An arginine on a loop of the target, a GCN5 family acetyltransferase from Bacillales, meets both acidic and aromatic side chains of the starting nanobody's CDR3. The binding effects described here, like the structures behind them, are model predictions, and experiments might show otherwise.

Target: MKIRMGTIEDVTSIAQVHVASWQTTYKGIISDDYLNNLSVESRLNNWNGVFQNPKPDHAVIVVENDDGAIVGFTHGGKCRSEQYNFDSEVYSIYLLKEYQGQGYGKALFSTLINHLKLHNYHSCMLWVLADNSAKAFYSSLGGKIFAEKDIQIGNDILKELAFGWDELV

Starting nanobody: EVQLVESGGGLVQPGGSLRLSCTASGMFTSDSTRGWYRQAPGNQRELAATISRRGRTKYADSVKGRFTISRDKNTVYLQMNSLKPEDTAVYYCHLEDFGSAPEDDQYWGQGTQVTVSS

The predicted pose of the binder on its target:
């Protein structure tokens, strides 16, 4: 496995992994109608925007398999909410299903956390759907639940939980 | 899924005015921050203006006093007055939504060209 900073040349692969990982991770949690209507082209446009507005303290980090294919990514930076007492945030972390449970997620998370530490961030938070089994993963990384909120995805109202790290290790 | 459609770009003489609009469609929360960014050839996208859910505005120093951002329901406007050649750029509307979908809470439009010809 190879972890590296993502570049604008990775946008198509990131968009494809984003959609594919959503369709497997959220099956049974988010409606099939919503998941089936996700668009790689829409994700490509949004990821182009991210790479065209780079911020040195933010990061898009990708993981490659042994064949050089991108199979996962993470995105993080400055905390977007002013409501909570954390200075950074993991915006997303996704893996293709067949690469889950093999240490790739921990490698992505650790690499992002190191980047945030190098840019003088001291704490971090993230949101995860309450019904997402990834809660156990974040707990195993030392995250602690500190908040919850309702969100609307399609026609459904779902619950999100916030995990926090008061100190970056 | 959120979609953003910009309009109102074009060619204008220095000192002129343009009004950009950006309509958001799809499902997003009321707790969204909207903005306009611009990108000149060879440069990164840079902030021009943002407006929060409660109407709090922020402006880049280079446009302060000349540009006004406003919002009405799903549409955000950028009134651009006293335009200068250095304002020439593609203007992108931006939406950051903290609750519609994980990681999909940042959205960009396709861009609209503003050209200020000296």
């Amino acid at each position: 496995m190879k972890i590296r900073m993502g570049t604008i040349e990775d946008v198509t692969s990131i968009a494809q992994v984003h959609v594919a990982s959503w369709q497997t991770t959220y099956k049974g949690i988010i409606s099939d109608d919503y998941l089936n209507n996700l668009s790689v082209e829409s994700r490509l446009n949004n990821w182009n925007g991210v790479f065209q507005n780079p911020k040195p303290d933010h990061a898009v980090i990708v993981v490659e398999n042994d064949d050089g294919a991108i199979v996962g990514f993470t995105h993080g930076g400055k905390c977007r909410s002013e409501q909570y007492n954390f200075d950074s945030e993991v915006y997303s972390i996704y893996l293709l299903k067949e690469y889950q449970g093999q240490g790739y997620g921990k490698a992505l998370f650790s690499t992002l956390i190191n980047h945030l530490k190098l840019h003088n961030y001291h704490s971090c938070m993230l949101w995860v759907l309450a019904d997402n089994s990834a809660k156990a993963f974040y707990s195993s990384l030392g995250g602690k639940i500190f908040a919850e909120k309702d969100i609307q995805i399609g026609n459904d109202i779902l619950k999100e939980l916030a995990f926090g790290w008061d100190e970056l290790v | 899924e959120v979609q953003l459609v910009e309009s109102g770009g074009g060619l204008v003489q220095p000192g002129g005015s343009l009004r950009l609009s950006c309509t958001a469609s799809g499902m997003f929360t009321s707790d969204s921050t909207r903005g306009w960014y611009r990108q000149a050839p060879g440069n990164q996208r840079e902030l021009a203006a943002t407006i929060s859910r409660r109407g709090r505005t922020k402006y880049a120093d280079s446009v302060k006093g000349r540009f006004t951002i406003s919002r009405d329901k799903n549409t955000v406007y950028l009134q651009m007055n006293s335009l200068k050649p250095e304002d020439t750029a593609v203007y992108y509307c931006h939406l950051e939504d903290f609750g519609s979908a994980p990681e999909d809470d940042q959205y960009w439009g396709q861009g609209t060209q503003v050209t200020v010809s000296s």

That arginine is Arg80. Beside the CDR3 contacts, the nanobody's framework rests against the target from Asn45 to Pro54. Numbering is sequential along each chain and follows no antibody scheme. Each mutant is compared with the template, the best design so far.

After A101V in CDR3, the binder is predicted to bind as before. Alanine only grazes the target's Ile153, whereas valine packs against Trp22, Leu129 and Ile153. The binder's Pro102 loses Trp22, which may cancel the gain, and the swap is dropped.

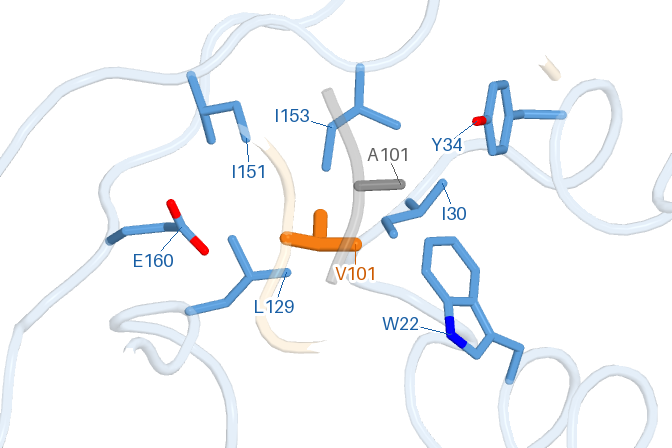
A101V near Trp22, Leu129 and Ile153, with the old side chain gray, the new one orange and target residues blue. Throughout, dashed lines are the polar contacts of just the one model drawn; only those that persist from model to model count as bonds in the text.

With G99T, also in CDR3, predicted binding suffers badly. Glycine sits lightly against the target's Lys149 and Ile151, and the mutant has no reliable pose. A branched side chain may crowd this spot or restrict the loop's backbone.

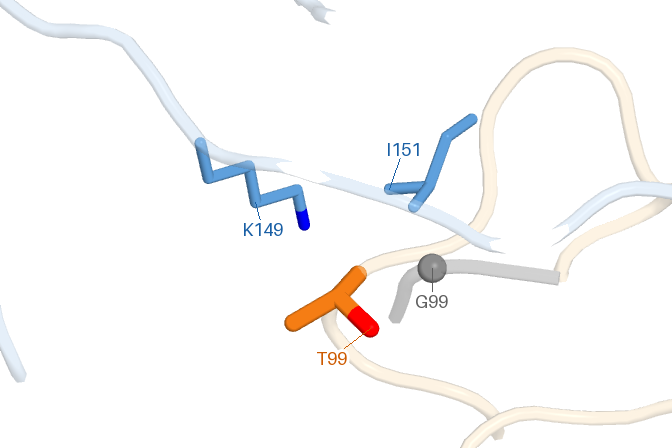
G99T overlaid on the template's pose, with target Lys149 and Ile151.

The mutant pairing R56H in CDR2 with E96S in CDR3 is predicted to bind far more weakly than the template. Arg56 forms a salt bridge with the target's Glu82, and Glu96 lies against Arg80. The mutant cannot be placed with confidence, and either swap could be responsible.

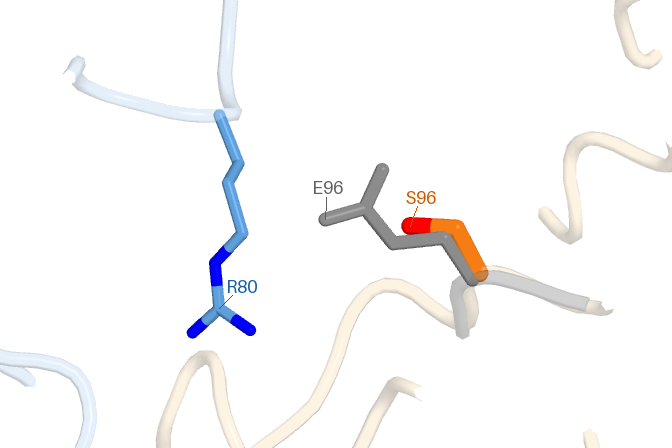
E96S overlaid on the template's pose, with target Arg80.

After G99N and D104S, both in CDR3, the binder is expected to bind much more loosely. Gly99 brushes the target's Lys149 and Ile151, and Asp104 its His18 and Arg43. No dependable pose emerges to separate the added bulk from the lost charge.

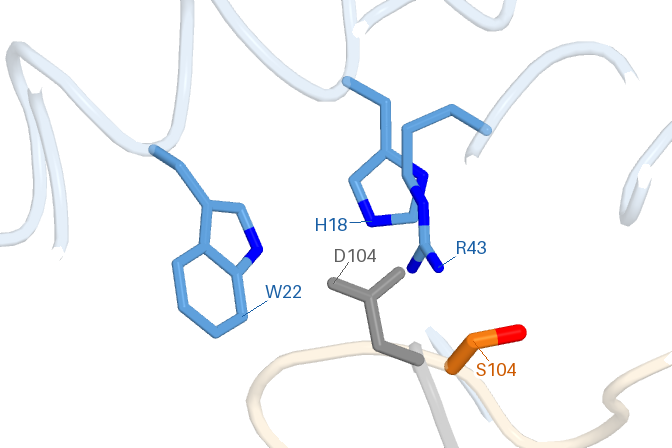
D104S with target His18, Trp22 and Arg43.

With S100W, predicted binding falls sharply. This CDR3 serine has no stable target contact, yet tryptophan leaves the pose uncertain. The loop may lack room for so large a ring.

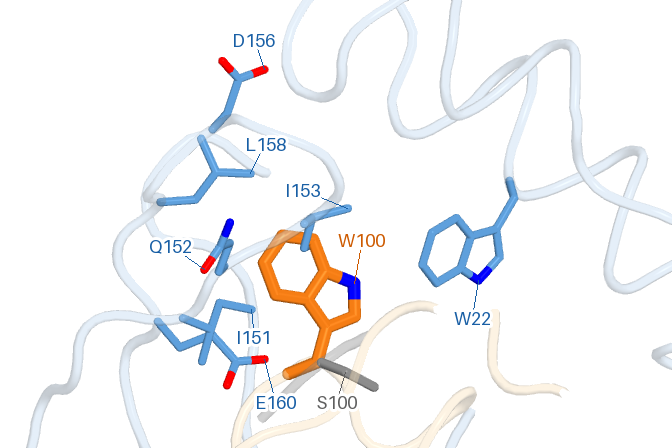
S100W overlaid on the template's pose, near target Trp22, Ile151 and Ile153.

The Q106F mutant is predicted to bind far more strongly, and becomes the template. Glutamine at this CDR3 position packs only on the target's Val50, while phenylalanine adds His75, Arg80 and Tyr91. A flat ring plausibly suits these aromatic and guanidinium neighbors, enough to outweigh the lost salt bridge between the binder's Asp105 and Arg80.

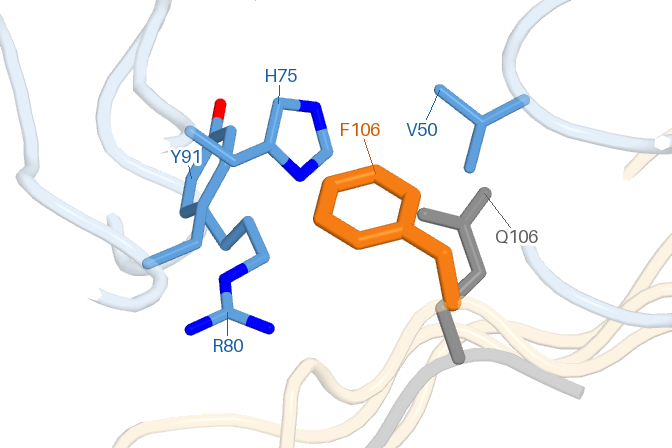
Q106F with target Val50, His75, Arg80 and Tyr91.

After T29S in CDR1 and F106I, the binder is predicted to bind much more loosely. Thr29 hardly reaches the target's Lys149, whereas Phe106 is well packed, and the mutant finds no convincing pose. Losing the ring is the likelier cause, though the pair cannot prove it.

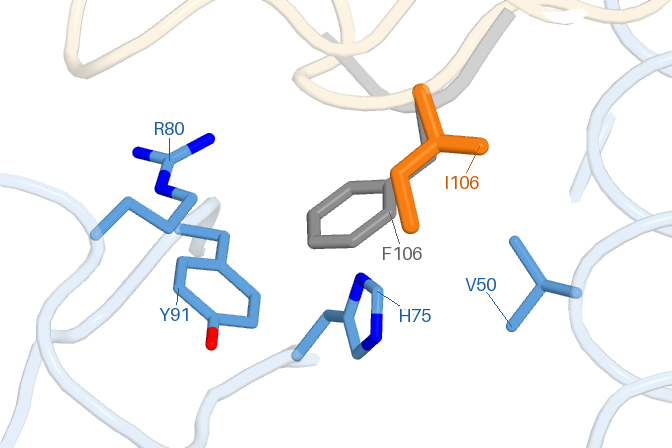
F106I with target Val50, His75, Arg80 and Tyr91.

With D104I, predicted binding suffers. In this template, Asp104 packs against the target's Trp47, His75 and Ser92 and hydrogen-bonds to the latter two. Isoleucine cannot make those bonds and lies against His18, Arg43 and Asn46 instead.

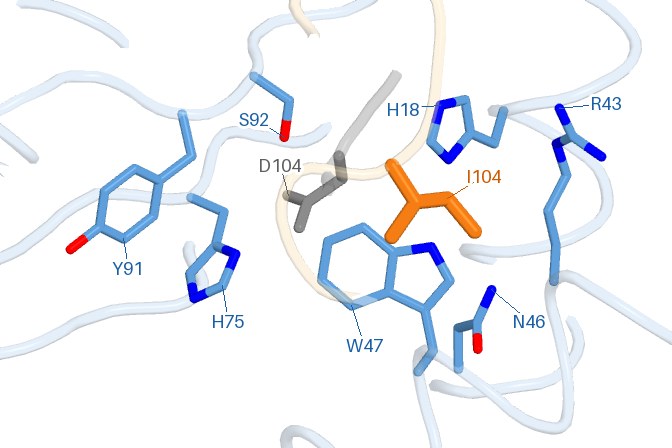
D104I with target His18, Arg43, Asn46, Trp47, His75 and Ser92.

The D104E mutant also has weaker predicted binding than the template. Glutamate keeps the charge but leaves the target's His75 and Ser92 for His18 and Arg43, and the return of the Asp105 salt bridge to Arg80 does not compensate. Aspartate's short reach seems to matter here.

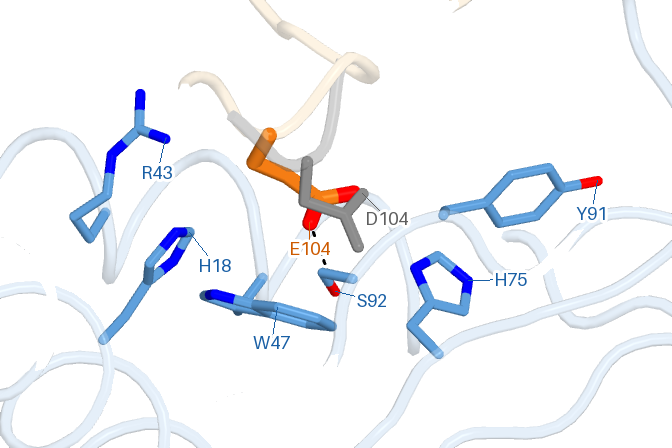
D104E with target His18, Arg43, His75 and Ser92.

After D31K in CDR1, the binder is expected to bind much as before. Aspartate only skims the target's Ser81 and Gln83, and lysine makes no lasting contact. The binder's Arg56 loses its salt bridge to Glu82 at no evident cost. The template stands.

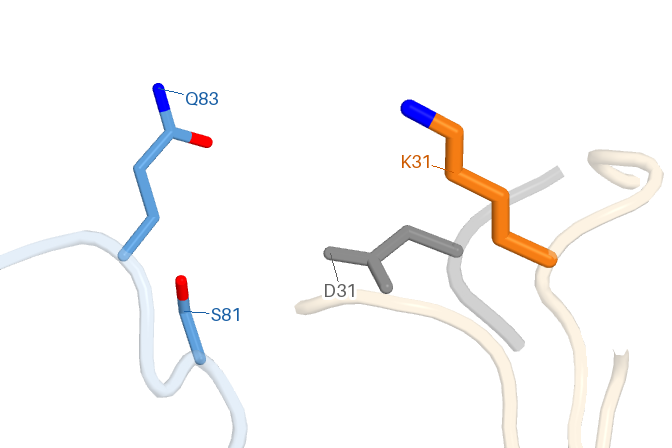
D31K with target Ser81 and Gln83.

With A101P and F106T together, predicted binding drops steeply. The Ala101 backbone hydrogen-bonds to the target's Tyr94 and Glu160, while proline, which lacks an amide hydrogen, just packs on Ile151. Threonine gives up the ring's packing and barely reaches Asn46 and Val50. Both losses could contribute.

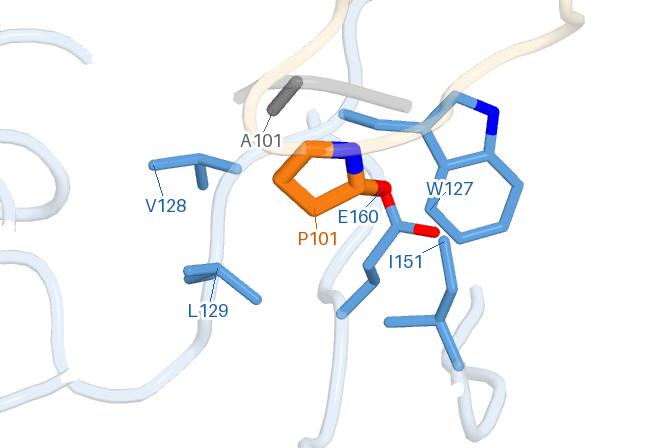
A101P with target Trp127, Val128, Ile151 and Glu160.

The G99S mutant is predicted to bind on par with the template, and is not kept. Like glycine, serine touches the target only lightly, around Lys149 and Glu160. A small side chain apparently fits, although threonine and asparagine were tried on the earlier template, so the comparison is imperfect.

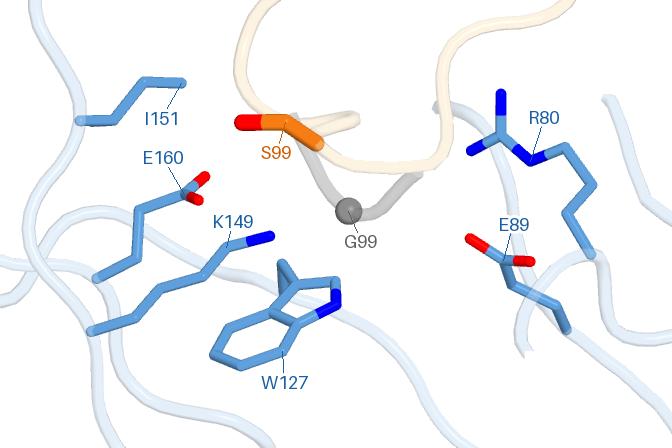
G99S with target Arg80, Lys149, Ile151 and Glu160.

After F106L, the binder is predicted to bind more loosely. Leucine keeps the target's Val50, His75 and Tyr91 but loses Arg80. This single swap suggests that hydrophobic bulk does only part of the job, with the ring adding a favorable contact to the arginine.

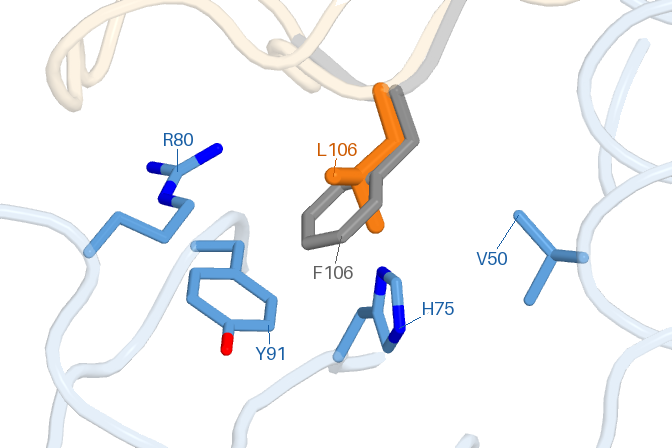
F106L with target Val50, His75, Arg80 and Tyr91.

With Y107N in CDR3, predicted binding weakens. Tyrosine scarcely touches the target's Asn46, and asparagine gains a backbone hydrogen bond to it. However, the pose shifts, the binder's Phe106 leaves His75, and Arg56 parts from Glu82. Tyr107 may help hold the loop in position.

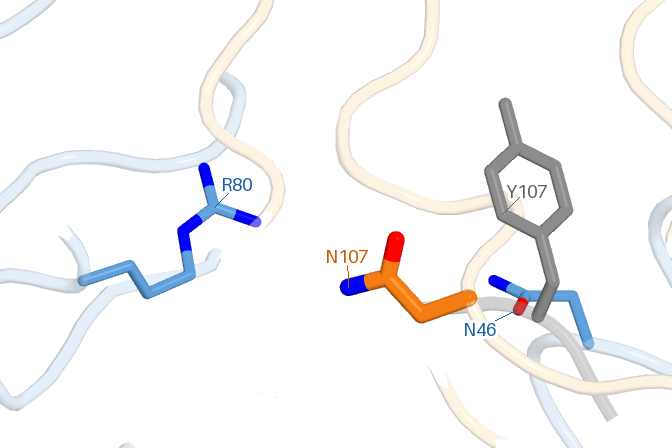
Y107N with target Asn46 and Arg80.

The E103P mutant is predicted to bind far more strongly, and replaces the template. Glutamate at this CDR3 position packs only on the target's Trp22. Proline packs on Trp22, Leu38 and Arg43, and its backbone hydrogen-bonds to His18. The binder's Asp104 also gains Arg43 and a hydrogen bond to Asn46. Proline probably suits this partly nonpolar patch while stiffening the loop.

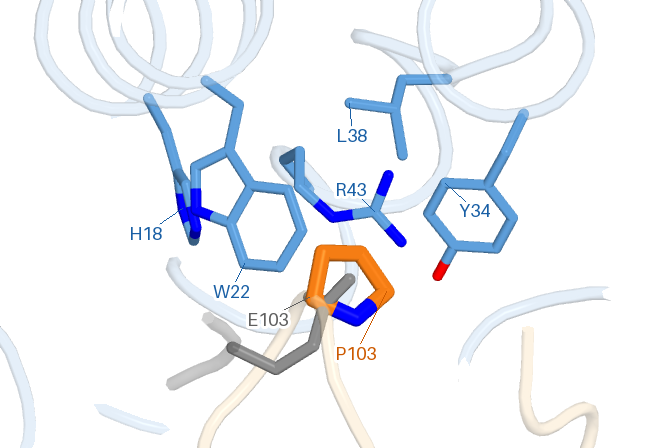
E103P with target His18, Trp22, Leu38 and Arg43.

After F28I in CDR1 and D97P in CDR3, the binder is predicted to bind tighter, and both swaps are kept. Neither residue at position 28 holds a steady target contact. Pro97 loses aspartate's backbone hydrogen bond to the target's Arg80, but Gly99 picks one up, and Ser100 now packs on Trp127. A reshaped CDR3 could explain the gain, though neither swap is tested alone.

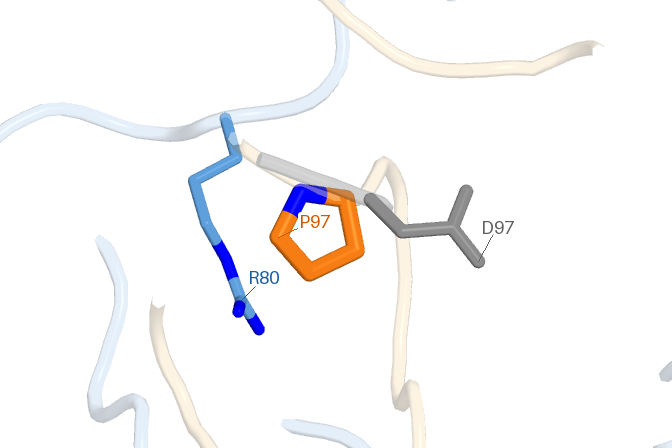
D97P with target Arg80.

This mutant, carrying F28I, D97P, E103P and Q106F, is the best design overall, with a confidently modelled interface and far stronger predicted binding than the start.

Final nanobody: EVQLVESGGGLVQPGGSLRLSCTASGMITSDSTRGWYRQAPGNQRELAATISRRGRTKYADSVKGRFTISRDKNTVYLQMNSLKPEDTAVYYCHLEPFGSAPPDDFYWGQGTQVTVSS

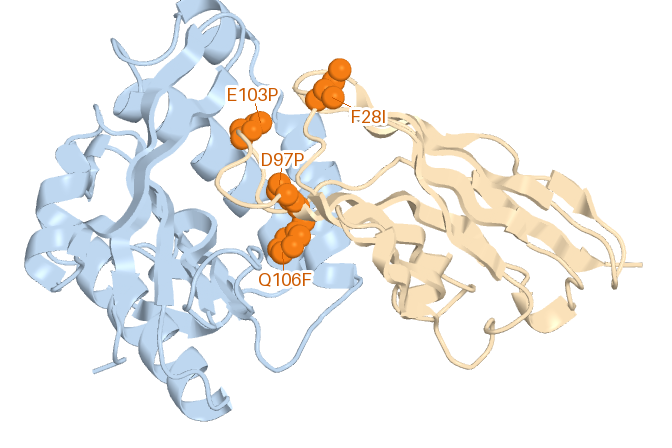
The final complex, with the target pale blue, the binder pale orange and side chains that differ from the start as orange spheres.

For this target, the predictions favor a CDR3 that covers two patches. One, formed by the target's His75, Arg80 and Tyr91, prefers an aromatic ring at binder position 106. The other, around His18, Trp22, Leu38 and Arg43, prefers proline at 103. Between these binder positions, aspartate is favored at 104. In the final model it pairs with the target's Arg43 and Asn46, while Asp105 hydrogen-bonds to His75 and Ser92. Small residues suit 99 and 100, and proline at 97 is supported only together with Ile28.

The framework contacts persist from start to finish, with the binder's Gln39 and Arg45 on the target's Gln52, and Trp108 on Asn45 and Asn46, though no swap tests them. The predictions argue against branching or bulk at 99, tryptophan at 100, a longer or nonpolar side chain at 104, aliphatic replacements at 106 and asparagine at 107.